Client: Methionine turns up again and again at this site on the bacterial protease adaptor ClpS, our target. Our starting design is an 88-residue minibinder.

Target: MYNVMLWNDDHNDMAEVVMALMTVCHLGAQAAASVMLQAHKAGKAVAKTSPLEHAEMYRDGLESKGLTATIEPV

Starting binder: MDEFLAALAKAESPETAKKFKRWLTEFLKKLEERFSDDDDDDDDDDDDDDDDEIFDSILKELGLTDDDIPEFFRLMNIGAEAYLAANS

Consultant: The site is mostly helical, with Met14, Met19, Met22 and Leu37 offering nonpolar surface beside polar residues such as Ser34, His40 and Lys41. All structures and outcomes here are computed predictions, unchecked by experiment. Each mutant is compared with the parent, the best binder up to that point.

Client: In the binder's second helix, Leu31 rests on target Leu37, while Leu24 makes no lasting target contact. Is Leu24Arg/Leu31Ala tolerated without loss of affinity?

Consultant: No, predicted affinity falls sharply, and no reliable complex emerges. Alanine may leave a cavity, or arginine may disturb the binder's fold; the pair cannot tell us which.

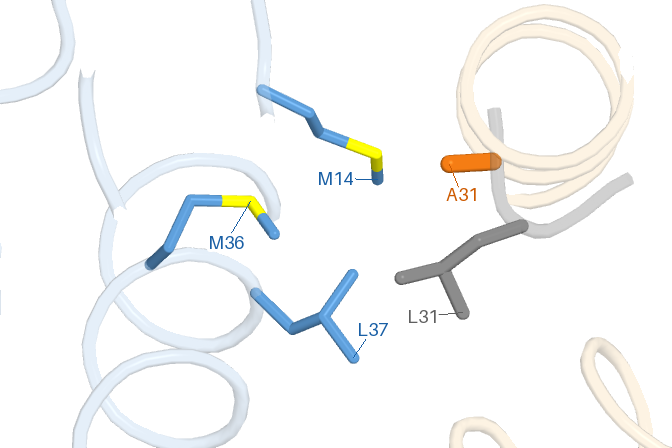
Leu31Ala near target Met14, Met36 and Leu37, with the old side chain gray, the new one orange and target residues blue. The close-ups each come from a single predicted structure, whose polar contacts are dashed; some don't hold up in repeat predictions, and the text doesn't count them.

Client: Asp51, in the third helix, touches and hydrogen-bonds to target Ser34. Is Asp51His likely to gain or lose affinity?

Consultant: Likely to gain. Histidine bonds to both the side chain and backbone of Ser34 and reaches target Leu37 and Gln38, while the binder's Phe35 backbone gains a hydrogen bond to target His40. A ring that both packs and bonds seems to suit this partly polar patch. This mutant becomes the parent.

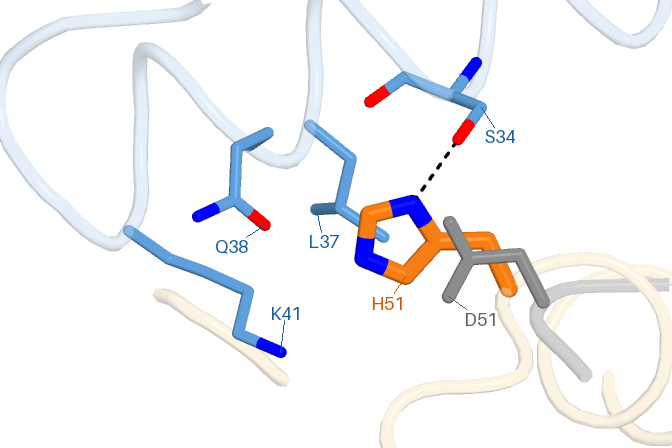
Asp51His beside target Ser34, Leu37, Gln38 and Lys41.

Client: Tyr83, in the fourth helix, lies against target Thr23. Does Tyr83Ser make this a better binder?

Consultant: No, a worse one by prediction. Serine has no stable target contact, probably because it is too short. A hydrogen bond from the binder's Met1 backbone to target Glu16 also disappears.

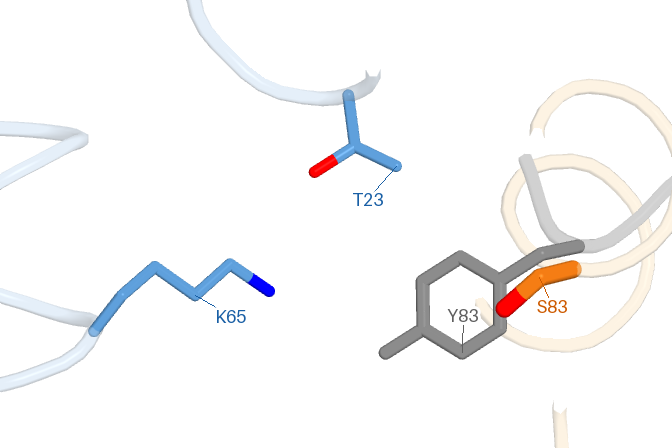
Tyr83Ser with target Thr23 and Lys65.

Client: Phe35 covers target Leu37 and Lys41, and Phe73, in the fourth helix, covers target Ala29 and Gln30. Is Phe35Thr/Phe73Met predicted to bind more strongly?

Consultant: No, it appears to bind far more weakly, with no dependable binding mode. Removing two aromatic rings plausibly strips too much packing, though their shares cannot be separated.

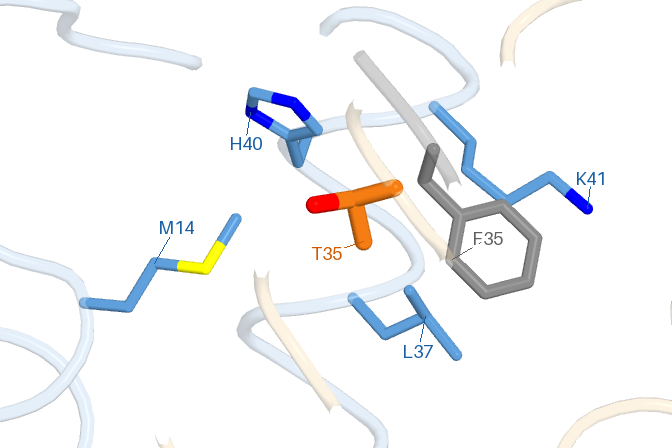
Phe35Thr among target Met14, Leu37, His40 and Lys41.

Client: Ile54 grazes target Leu37, and Asn77 touches target Ala29 and hydrogen-bonds to its backbone. Is Ile54Arg/Asn77Ala harmful or helpful?

Consultant: Very harmful, apparently: the prediction cannot settle on a complex. Alanine cannot supply that side-chain hydrogen bond, and arginine brings charge near a nonpolar patch. Either could be responsible.

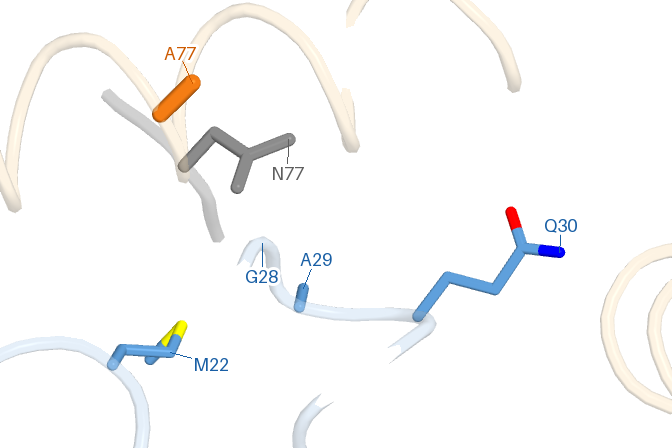
Asn77Ala near target Met22, Gly28, Ala29 and Gln30.

Client: Phe55, in the third helix, spans target Ala33, Ser34 and Leu37. Is Phe55Met tolerated?

Consultant: No, much of the predicted affinity is lost. Methionine keeps Ala33 and Leu37 but misses Ser34. The backbone hydrogen bonds from binder Met1 and Phe35 vanish, although Phe35 now leans on target His40. I infer that the flat, rigid ring seats the binder in a way a flexible chain cannot.

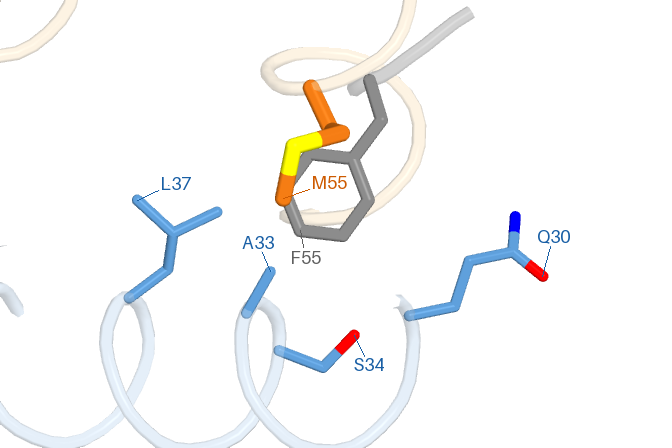
Phe55Met facing target Gln30, Ala33, Ser34 and Leu37.

Client: Leu28 sits against target Met14 and Ala15, and Ala80 against target Met22. Would you expect Leu28Ala/Ala80Met to gain or lose affinity?

Consultant: I expect a heavy loss, as no credible complex is modelled. Shrinking one residue may open a gap, while enlarging the other may crowd Met22. Neither effect is isolated.

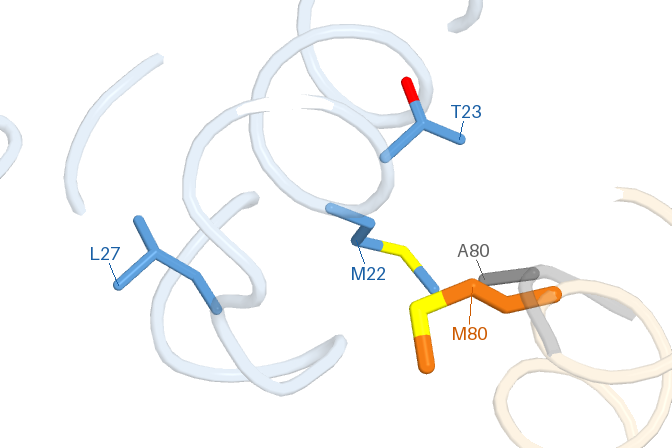
Ala80Met beside target Met22, Thr23 and Leu27.

Client: Phe4, in the first helix, touches target Met19, and His51 has its hydrogen bonds to target Ser34. Does Phe4Val/His51Phe improve the binder?

Consultant: No, it is predicted to be far worse. Valine still meets Met19, and phenylalanine keeps histidine's packing partners but cannot make its hydrogen bonds. Binder Met1 picks up target Ala15, while Phe55 loses Ser34 and Asn77 stops packing against Ala29. The missing bonds are a plausible cause, but the smaller residue at position 4 may contribute.

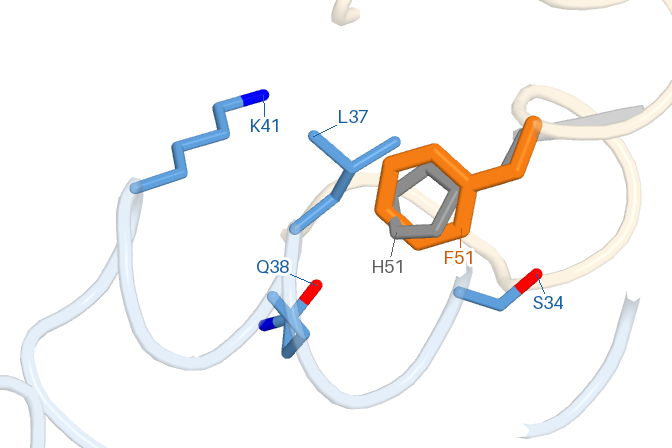
His51Phe with target Ser34, Leu37, Gln38 and Lys41.

Client: Leu31 contacts target Leu37, and Phe73 contacts target Ala29 and Gln30. Is Leu31Ile/Phe73Trp predicted to bind more strongly?

Consultant: Yes, it appears to. Isoleucine switches to target Met14, while tryptophan keeps both of phenylalanine's partners and adds target Ala33. Small alanines may leave room for a broad ring, though the credit belongs to the pair. Both substitutions enter the parent.

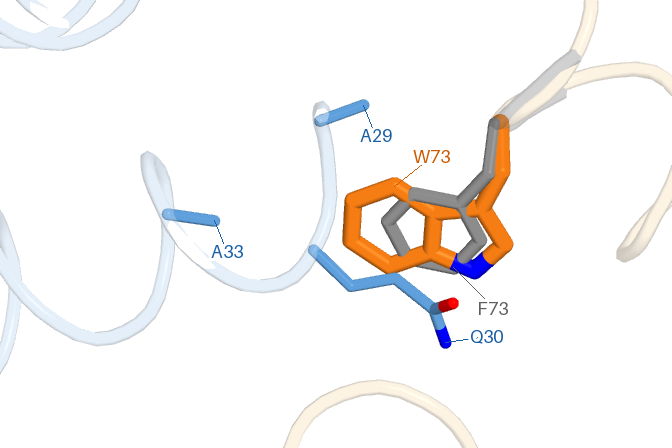
Phe73Trp against target Ala29, Gln30 and Ala33.

Client: Asp49, in a binder loop, just brushes target Lys41. Is Asp49Glu harmful or helpful?

Consultant: Neither, apparently, so the parent stays. Glutamate keeps the charge but makes no persistent target contact in the model, suggesting that the original touch contributes little.

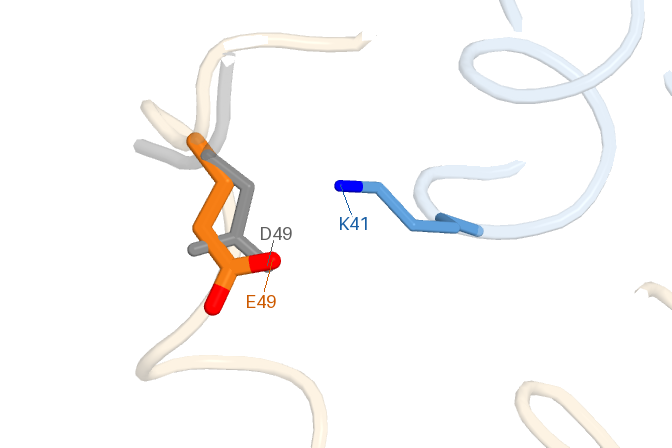
Asp49Glu near target Lys41.

Client: Glu32, in the second helix, is now only marginally in contact with target Met14. Is Glu32Ser tolerated?

Consultant: Yes, with predicted affinity about unchanged. Serine does nestle against Met14, but that brings no clear benefit, and it is not carried forward. The acidic group seems dispensable.

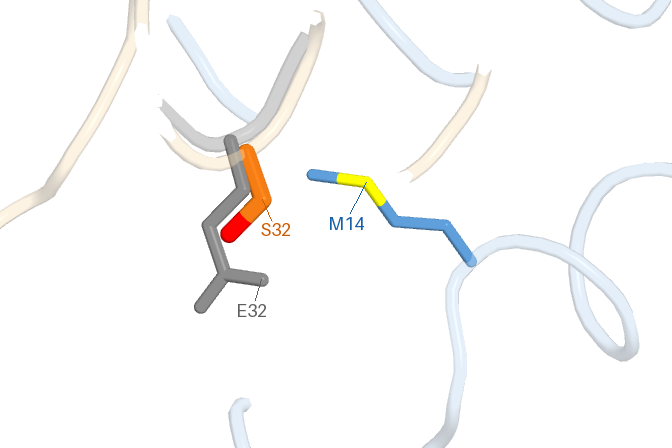
Glu32Ser beside target Met14.

Client: Back to Phe35, lying on target Leu37 and Lys41. Assess whether Phe35Gly is likely to gain or lose affinity.

Consultant: Likely to lose. Glycine only skims target His40. Binder Ile31 gains target Met36 and Leu37, and Ile54 also closes on Leu37, but these contacts apparently cannot replace the ring. Glycine may loosen the helix too.

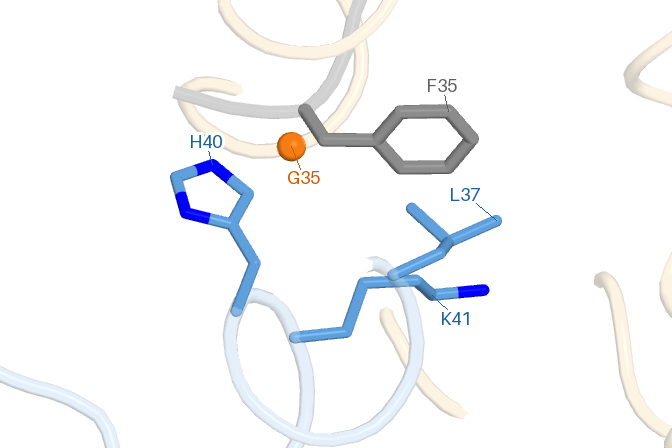
Phe35Gly with target Leu37, His40 and Lys41.

Client: Does Phe35Asp, replacing that same ring, make a better binder?

Consultant: No, a worse one, according to the prediction. Aspartate touches and hydrogen-bonds to target His40 but gives up Leu37 and Lys41. Together with the glycine result, this suggests that nonpolar coverage is worth more here than the new bond.

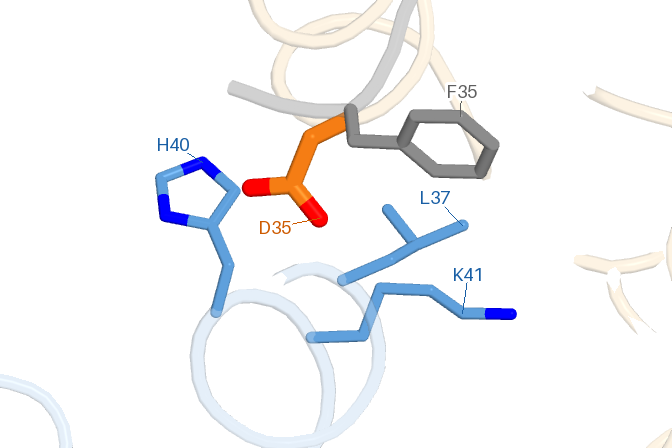
Phe35Asp with target Leu37, His40 and Lys41.

Client: Glu32 grazes target Met14, and Leu84, in the fourth helix, rests on target Thr23. Is Glu32Lys/Leu84Ile predicted to bind more strongly?

Consultant: Yes, it appears stronger, and it becomes the parent. Lysine lies against Met14, and isoleucine keeps Thr23. Serine also reached Met14 without a gain, so contacts alone do not explain this. Lysine's positive charge on a very acidic binder might help, as might isoleucine's shape.

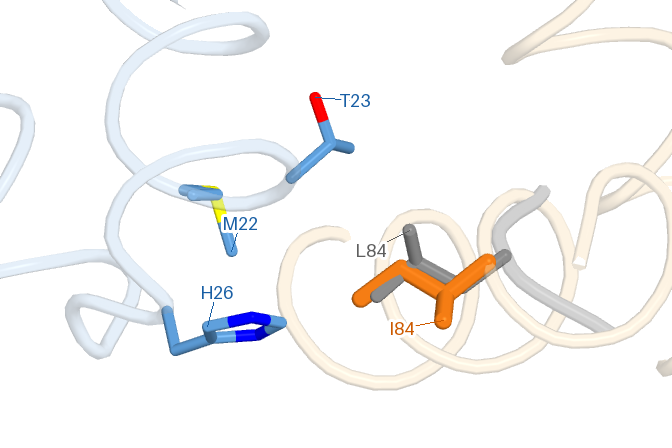
Leu84Ile near target Met22, Thr23 and His26.

Client: Tyr83 and Ile84 both touch target Thr23, and the tyrosine now hydrogen-bonds to target Lys65. Is Tyr83Arg/Ile84Val harmful or helpful?

Consultant: Very harmful, the prediction suggests. Valine retains Thr23, but arginine finds no lasting partner, and a hydrogen bond from binder His51 to target Lys41 is lost. As with serine, losing tyrosine's contacts probably matters, and Lys65 may repel arginine. Valine's share is unknown.

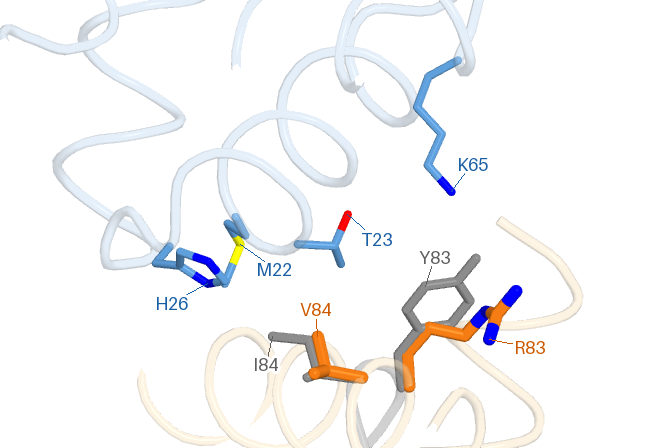
Tyr83Arg/Ile84Val beside target Met22, Thr23, His26 and Lys65.

Client: In the fourth helix, Met76 contacts target Met22 and Ala29, and Asn77 bonds to the Ala29 backbone. Is Met76Leu/Asn77Glu tolerated?

Consultant: No, computed affinity drops steeply. Yet leucine keeps both partners, and glutamate keeps the backbone bond while packing against Met22 and Ala29. The contacts leave the loss unexplained; burying a charge or fitting a branched side chain might be costly.

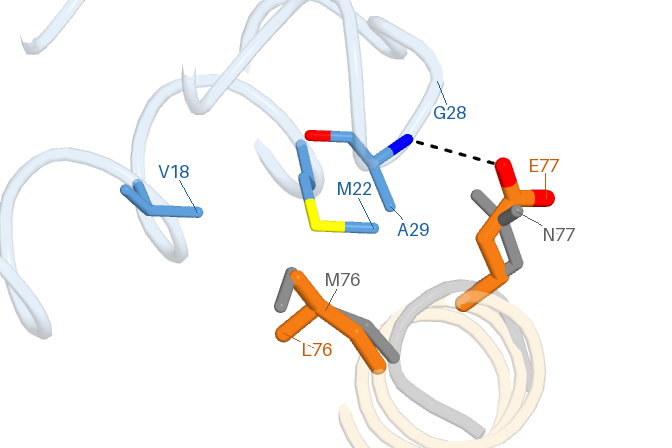
Met76Leu/Asn77Glu among target Val18, Met22, Gly28 and Ala29.

Client: Which design comes out best overall?

Consultant: The one carrying Leu31Ile/Glu32Lys/Asp51His/Phe73Trp/Leu84Ile. It is predicted to bind far better than the start, with a confidently modelled interface.

Final binder: MDEFLAALAKAESPETAKKFKRWLTEFLKKIKERFSDDDDDDDDDDDDDDHDEIFDSILKELGLTDDDIPEFWRLMNIGAEAYIAANS

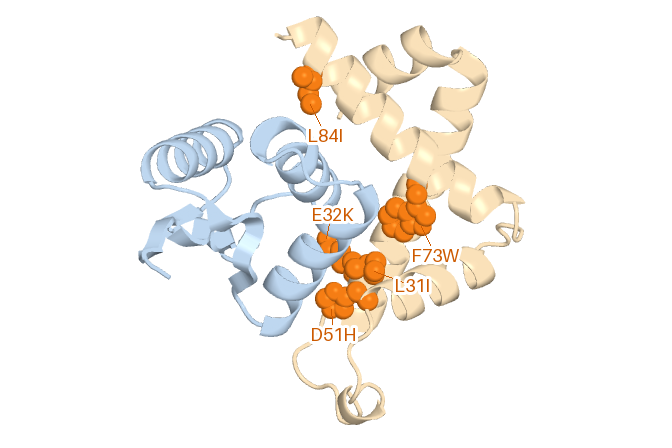
The whole final complex, with the target pale blue, the binder pale orange and side chains that differ from the start as orange spheres.

Client: So what does this target want from a binder?

Consultant: The predictions favor aromatic packing with a few well-placed hydrogen bonds. Single substitutions give the clearest support for phenylalanine at binder position 35, over target Leu37 and Lys41; histidine at 51, bonding to target Ser34; phenylalanine at 55, across target Ala33, Ser34 and Leu37; and tyrosine at 83, reaching target Thr23 and Lys65.

Paired substitutions give looser support for the rest. They favor binder Leu28 and Ile31 against target Met14, Trp73 over target Ala29 and Ala33, Met76 and a small Ala80 against target Met22, neutral Asn77 at the target's Ala29 backbone, and Ile84 on target Thr23. Binder positions 32 and 49 look more forgiving, with lysine at 32 part of a favorable pair.

The predictions argue against replacing the rings at 35, 55 and 83 with small, flexible or charged side chains. They also suggest caution about removing hydrogen-bonding groups at 51 and 77, or introducing charge at 24, 54 or 77, although each of those changes came with a second substitution.